Designing a minibinder against a DUF309 domain-containing protein

A tyrosine stands out at one end of the binding site on this DUF309 domain-containing protein, near the start of a helix in its C-terminal tail. Elsewhere, the site mixes aromatic side chains with clustered glutamates.

Target sequence: MSIYEPLYIDYLIYFNRDQDYFECHEVLEELWLERNRDSLYKGLLQIAVGLYHFRNGNLRGGTMMLQSSLDLLEPYPATTLGIELGILVQEVKAIVKQLSEPDAQSVTYRDLSIRIVDEVLEQEISRRSLELKPNIPQRRSPTRGRIYEEKMKAMDQSKS

Starting 90-residue binder: SRRRRRRRRLERIQRLLERLIARATNPEIKRRLQAGYFYVEELLERLDEGDDEAAFQLLARDPGFDGPDSPFLSSYEDRIDFIKKLGAQD

Co-folded model of the target and the binder:
């Protein structure tokens, strides 16, 4: 039996192999709630959510979420849960610093990778990667959606 | 299943919004709560269509509360916490 949570292994695969931050959020939110809202899993979850927003051009939301992840992860050792957490935290700090400067709009998005250092974890990731299929996202327009747009418009017109 | 669990979380959020909208006396706060409610309707429709990621993608640009201090989700519980704070400003 593995000492690593299956959902944590899936998170690492989605993060490193697929850059699928939606699935990262889904698997780790489930784990976070199952583990009594453990702040370590919440912090890792927030890195994925922050990168999702940053990648999609939401610099404000990405910056806020990445900063929140730093606040949660700061107390943990540099090597934690079989990964180089300290290196990941430093990379996130660099992004937050860049996005907090006046020329944040010139910052180019880049994916991050989580460095795996425990051989048992690496072997379990490799095995699970053969089974875990990539998610193919059903992407939609960046608008808020038909129902929201129609109802906001109707509400504003009725008050005018 | 994850879809069923997501739906229950959204329905819980919807019921909270309904209660706060019914009580709201400040027009600006009521408008923001109503905007949040319309977003939940959109998310529920996407789940009923089997398009789970669409709900997450709709939040990528704007969380639906029609204001510059609107939160970005890291969890459904964070959305509940923001709704309660917004209602408390009434």
């Amino acid at each position: 039996m593995s000492i690593y949570e299956p959902l944590y292994i899936d998170y690492l695969i989605y993060f490193n192999r697929d850059q699928d931050y939606f699935e990262c959020h889904e698997v780790l939110e489930e784990l976070w709630l199952e583990r009594n809202r453990d702040s370590l899993y919440k912090g890792l979850l927030q890195i994925a959510v922050g990168l999702y927003h940053f990648r999609n051009g939401n610099l404000r939301g990405g910056t806020m979420m990445l900063q929140s992840s730093l606040d949660l992860l700061e107390p943990y050792p540099a090597t934690t849960l079989g990964i180089e957490l300290g290196i990941l935290v430093q990379e996130v700090k660099a992004i937050v610093k860049q996005l907090s400067e006046p020329d944040a709009q010139s910052v180019t998005y880049r994916d991050l990778s989580i460095r795996i250092v425990d051989e048992v974890l690496e072997q379990e990731i490799s095995r699970r990667s053969l089974e875990l299929k990539p998610n193919i996202p059903q992407r939609r327009s960046p608008t808020r959606g038909r129902i929201y747009e129609e109802k906001m418009k109707a509400m504003d017109q009725s008050k005018s | 299943s994850r879809r069923r669990r997501r739906r229950r979380r959204l329905e819980r959020i919807q019921r909270l919004l309904e209660r706060l909208i019914a009580r709201a006396t400040n027009p600006e706060i009521k408008r923001r709560l109503q905007a949040g409610y319309f977003y939940v309707e959109e998310l529920l429709e996407r789940l009923d269509e089997g398009d789970d990621e669409a709900a997450f993608q709709l939040l990528a640009r704007d969380p639906g509360f029609d204001g510059p201090d609107s939160p970005f989700l890291s969890s459904y519980e964070d959305r509940i916490d923001f709704i309660k704070k917004l209602g408390a400003q009434d």

All structures and outcomes here are computed, and none rests on a binding measurement.

Binder helix 1 faces the glutamates, and helix 2 lies against that tyrosine, target Tyr148. Helix 3, the following loop and helix 4 meet the target's earlier helices. Each mutant is made from and compared with the current lead, the best design so far. All changes are in the binder.

1. What happens with E42R and E53I? The mutant is strongly disfavored by the calculation. In the starting binder, Glu42 on helix 2 hydrogen-bonds to the target backbone at Arg146, Ile147 and Tyr148, while Glu53 on helix 3 rests against target Phe22. The mutant cannot be placed reliably, so its contacts are unknown, but arginine is probably a poor partner for backbone NH groups.

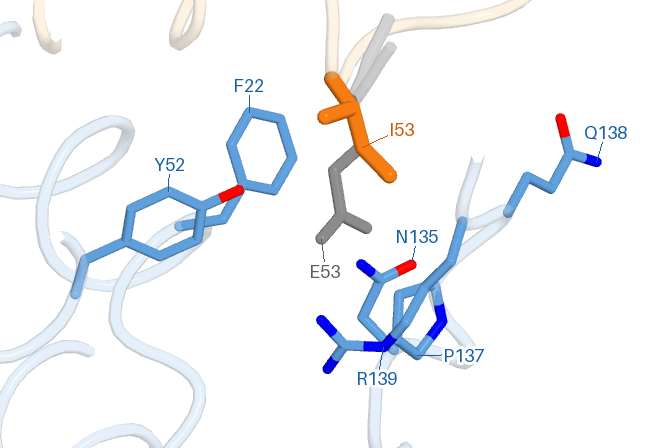
E53I is overlaid on the earlier pose near target Phe22 and Tyr52, with the old side chain gray, the new one orange and target residues blue. Each close-up shows one of several predicted models, with close polar atoms joined by dashes; the description keeps to bonds found in a majority of the models.

2. How do E41R and F56Q fare? They are strongly disfavored, with no dependable binding geometry. Binder Glu41 forms a salt bridge with target Lys151, and binder Phe56 sits among target Phe22, His25 and Tyr52. Either reversing the charge or removing the ring could be responsible.

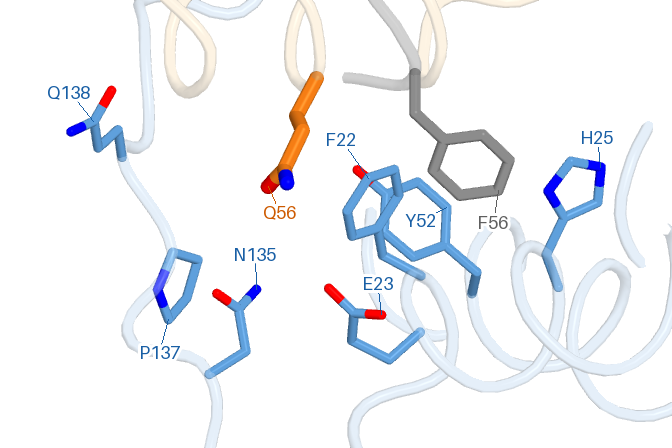
F56Q is overlaid on the earlier pose beside target Phe22, His25 and Tyr52.

3. What do the loop changes F72Y and S75T do? The calculation favors them, and this mutant becomes the current lead. The ring at 72 stays against target Gly61 and exchanges His53 for Met64. Binder Thr75 keeps target Glu29 and Trp32, loses a hydrogen bond to Lys42 and reaches Leu45, plausibly through its added methyl group. Either change may supply the gain.

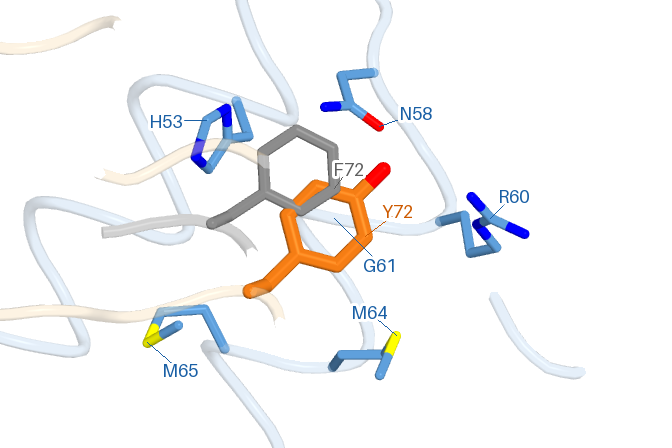
F72Y is shown with target His53, Gly61 and Met64.

4. What follows from F38L, Y72I and D78G? This combination is disfavored. On helix 2, Leu38 only grazes target Lys151, where phenylalanine also covered Tyr148, Met152 and Met155. Binder Ile72 loses target Met64, and Gly78 on helix 4 gives up the salt bridge to target Lys42. Each smaller side chain sheds contact, so the cost may be shared.

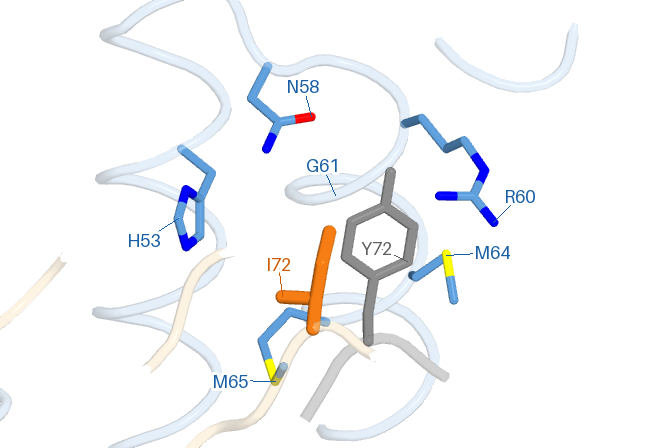
Y72I appears beside target Gly61 and Met64.

5. How does a mutant with E42Y, Y72F and T75S compare? The calculation strongly disfavors it. Binder Tyr42 lies along target Thr143, Arg144 and Gly145 without glutamate's backbone hydrogen bonds. The reversions at 72 and 75 lose target Gly61, Glu29 and Leu45. They undo an earlier gain, so E42Y cannot take all the blame.

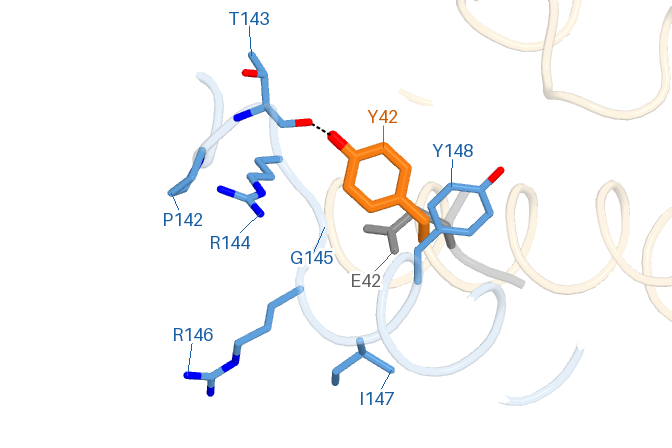
E42Y is shown along the target stretch from Pro142 to Tyr148.

6. What about R6H and P63D? The pair is disfavored. On helix 1, His6 still touches target Phe22 but lacks arginine's salt bridges to Glu23 and Glu26, as expected of a shorter, mostly neutral side chain. Loop position 63 only brushes the target before and after, though removing proline might loosen the loop.

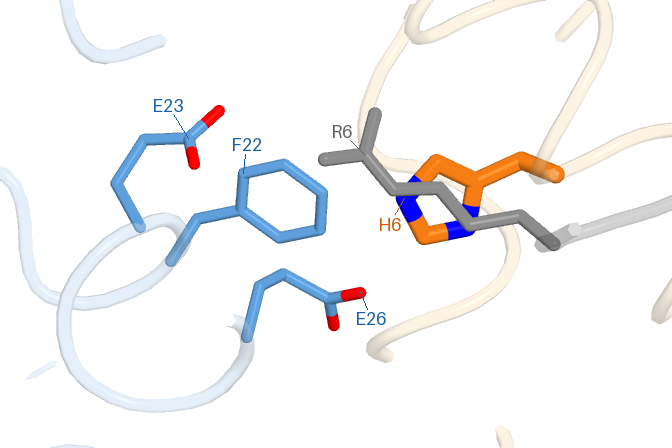
R6H is shown with target Phe22, Glu23 and Glu26.

7. What is the effect of F38Y, A60T and G64Q? They are favored by the calculation and pass into the current lead. Binder Tyr38 keeps target Tyr148, Lys151 and Met152 but leaves Met155. On helix 3, where alanine scarcely reached target His53, Thr60 hydrogen-bonds to it and sits against Val49. Binder Gln64 makes no lasting contact. Threonine, with both a hydroxyl and a methyl, offers the most visible explanation, but it is not tested alone.

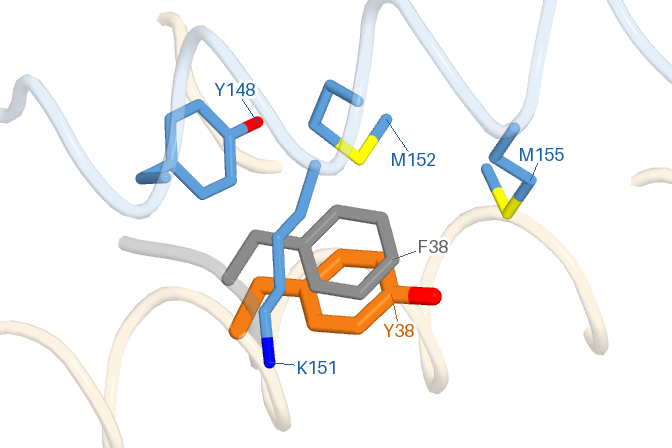
F38Y appears among target Tyr148, Lys151, Met152 and Met155.

8. Where do R6H, E42D and P63D leave the design? The result is disfavored. Binder His6 replaces salt bridges to target Glu26 and Glu29 with a hydrogen bond to Glu26. Binder Asp42 bonds to the target backbone at Gly145 instead of Arg146 through Tyr148, suggesting that reach matters as well as charge. Binder Asp63 merely skims target Arg144.

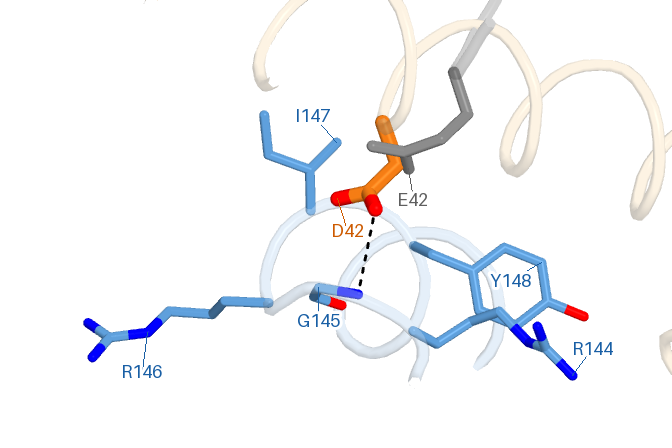
E42D is shown beside target Gly145, Arg146, Ile147 and Tyr148.

9. How do R61Y and Y72F perform together? The calculation disfavors them. In the binder loop, Arg61 touches target His53 and hydrogen-bonds to the Thr143 backbone, whereas tyrosine does neither. Binder Phe72 keeps target Met64 but trades Gly61 for Ser68. The whole binder also shifts, which makes a local cause hard to assign.

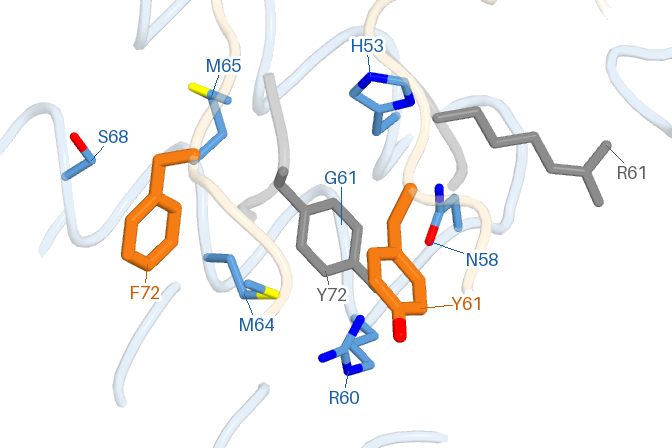
Y72F and R61Y are shown with target His53, Arg60, Gly61, Met64 and Ser68.

10. What comes of F56Y with Y72F? This mutant is strongly disfavored. Binder Tyr56 keeps its aromatic neighbours but loses target Val49, while binder Phe72 leaves target Met64 for His53 and Met65. Binder Glu42 also loses its bond to target Arg146. A hydroxyl may fit poorly at 56, although removing one at 72 could contribute.

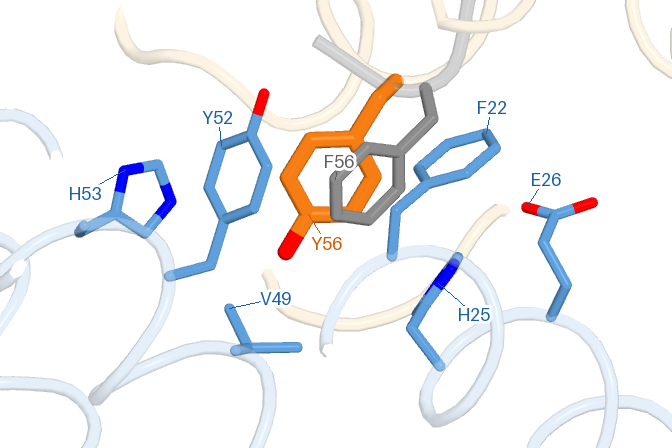
F56Y appears among target Phe22, His25, Val49 and Tyr52.

11. What happens when E42D is paired with A55V? The mutant is disfavored by the calculation. Binder Asp42 holds the target backbone at Ile147 and Tyr148 but misses Arg146. Position 55 on helix 3 has no stable target contact in either form. The shorter acid again seems a poorer fit, though valine could have an effect within the binder.

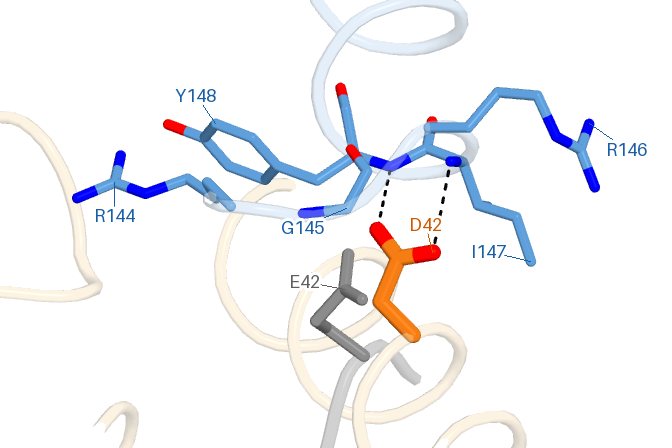
E42D is drawn with target Arg146, Ile147 and Tyr148.

12. How do Q57D, R61Y and S74D turn out? They are strongly disfavored. On helix 3, Asp57 exchanges glutamine's hydrogen bonds to target Tyr52 and Thr143 for a salt bridge with Arg140. Binder Tyr61 loses target His53 and Thr143, while binder Asp74 keeps serine's hydrogen bonds and adds a salt bridge to target Lys42. The new charge pairs apparently cannot offset the losses.

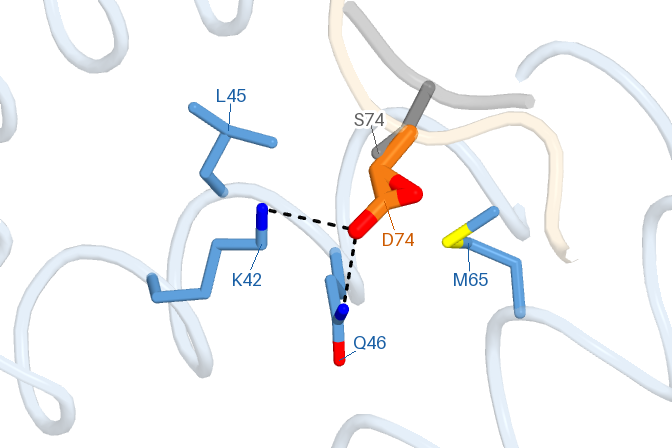
S74D is shown with target Lys42, Gln46 and Met65.

13. What do D51S and T60Q bring? The calculation disfavors the pair. In the loop before helix 3, Ser51 loses the salt bridge to target Arg140. Binder Gln60 still touches target His53, but without threonine's hydrogen bonds or its contact with Val49. Either loss could explain the result.

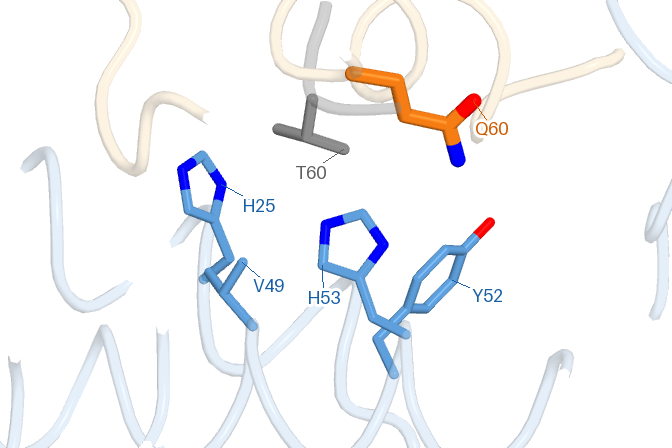
T60Q appears beside target Val49 and His53.

14. How does the design respond to Y38L and E53V? The mutant is strongly disfavored. Binder Leu38 no longer reaches target Tyr148. Binder Val53 touches only target Gln138, whereas glutamate lay against Phe22, hydrogen-bonded to Tyr52 and paired with Arg140. This fits a preference for a ring at 38 and an acid at 53, without separating the two.

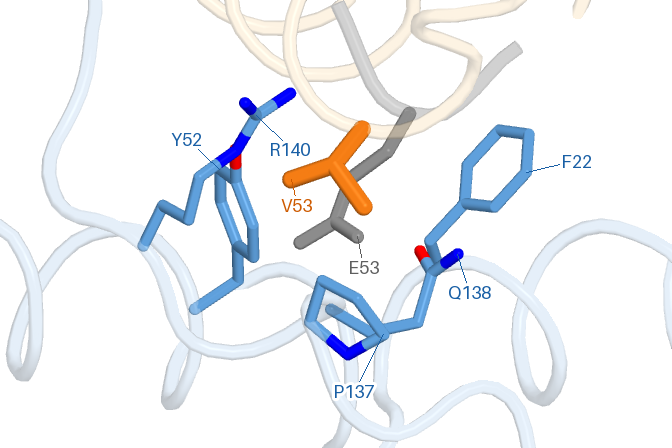
E53V is shown with target Phe22, Tyr52, Gln138 and Arg140.

15. What results from R46K and D66G? The mutant is favored and takes over as the current lead. On helix 2, Lys46 gives up arginine's hydrogen bond to the backbone of target Arg144, and loop residue 66 loses a faint contact with target Tyr148. Elsewhere, binder Arg31 gains target Met152 and the salt bridges of helix 1 rearrange. These contacts do not clearly explain the gain.

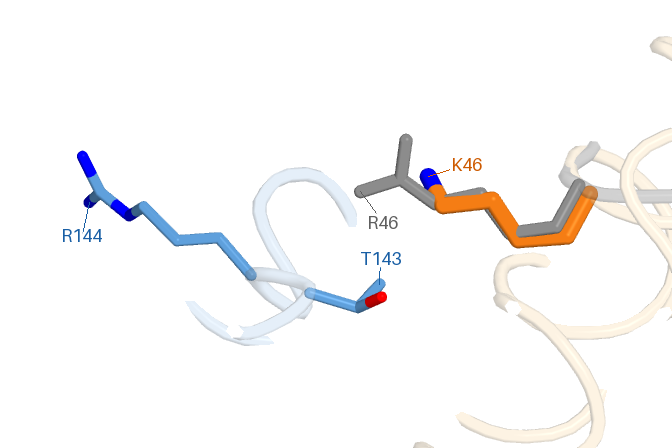
R46K is drawn beside target Thr143 and Arg144.

16. What about R5Y, Y72E and S74M? The calculation strongly disfavors this set. Binder position 5 only grazes target Leu33 either way. Binder Glu72 keeps target Met64 but loses Gly61 and the hydrogen bond that tyrosine makes to Arg60 in the current lead. Binder Met74 loses serine's hold on target His25, Gln46 and Met65, perhaps because it is too long and nonpolar for that spot.

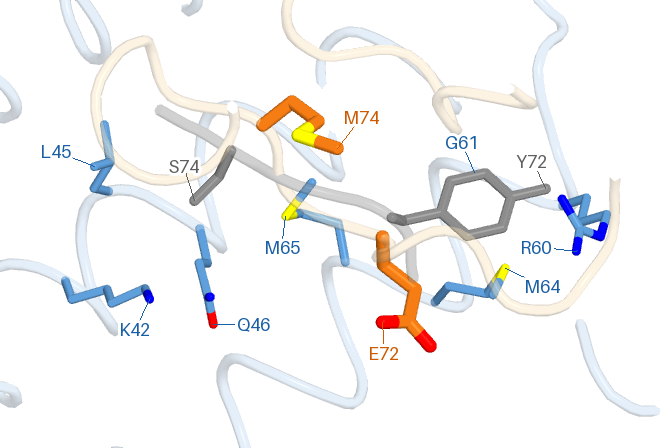
S74M and Y72E are shown with target Gln46, Arg60, Gly61, Met64 and Met65.

17. How do R6H and R61S compare with the current lead? The calculation finds little difference, and they are not carried forward. Binder His6 again trades salt bridges for a hydrogen bond to target Glu26. Binder Ser61 keeps a backbone hydrogen bond to target Asn58 but loses His53 and Thr143. New salt bridges from binder Arg2 and Arg5 may compensate.

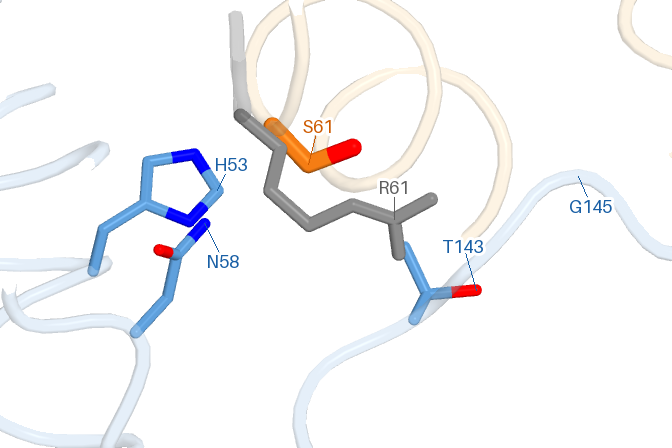
R61S appears with target His53, Asn58 and Thr143.

The best design overall is mutant 15, which the calculation strongly favors over the start. It carries F38Y, R46K, A60T, G64Q, D66G, F72Y and S75T.

Final sequence: SRRRRRRRRLERIQRLLERLIARATNPEIKRRLQAGYYYVEELLEKLDEGDDEAAFQLLTRDPQFGGPDSPYLSTYEDRIDFIKKLGAQD

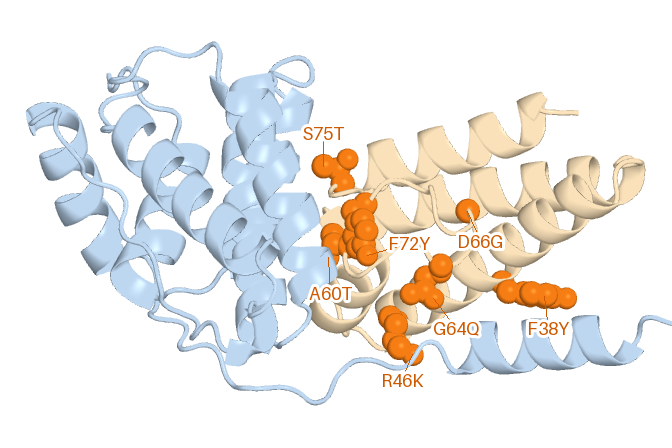
The final complex is shown with the target pale blue, the binder pale orange and side chains that differ from the start as orange spheres.

Because the changes come in groups, this target's preferences at single positions are inferences. On helix 2, the predictions favor glutamate at 42, long enough to meet the backbone at the start of the target's Arg146 helix, and an aromatic ring at 38 against target Tyr148. Around helix 3, they favor acids at 51 and 53 facing target Arg140, phenylalanine at 56 among the target's aromatic residues, glutamine at 57 linking target Tyr52 and Thr143, and threonine at 60 beside target Val49 and His53.

Further along, the predictions favor tyrosine at 72 over target Gly61 and Met64, a small polar residue at 74 by target Gln46, threonine at 75 against target Trp32 and Leu45, and an acid at 78 for target Lys42. Arginines on helix 1 complement the target's glutamates, although binder Arg6 and Arg61 can be replaced together at little predicted cost.

The changes to avoid, judging from the disfavored mutants, are charge reversal at 41 or 42, a shorter acid at 42, loss of the ring at 38, 56 or 72, tyrosine at 42, 56 or 61, branched hydrophobic residues at 53, and long side chains at 60 or 74.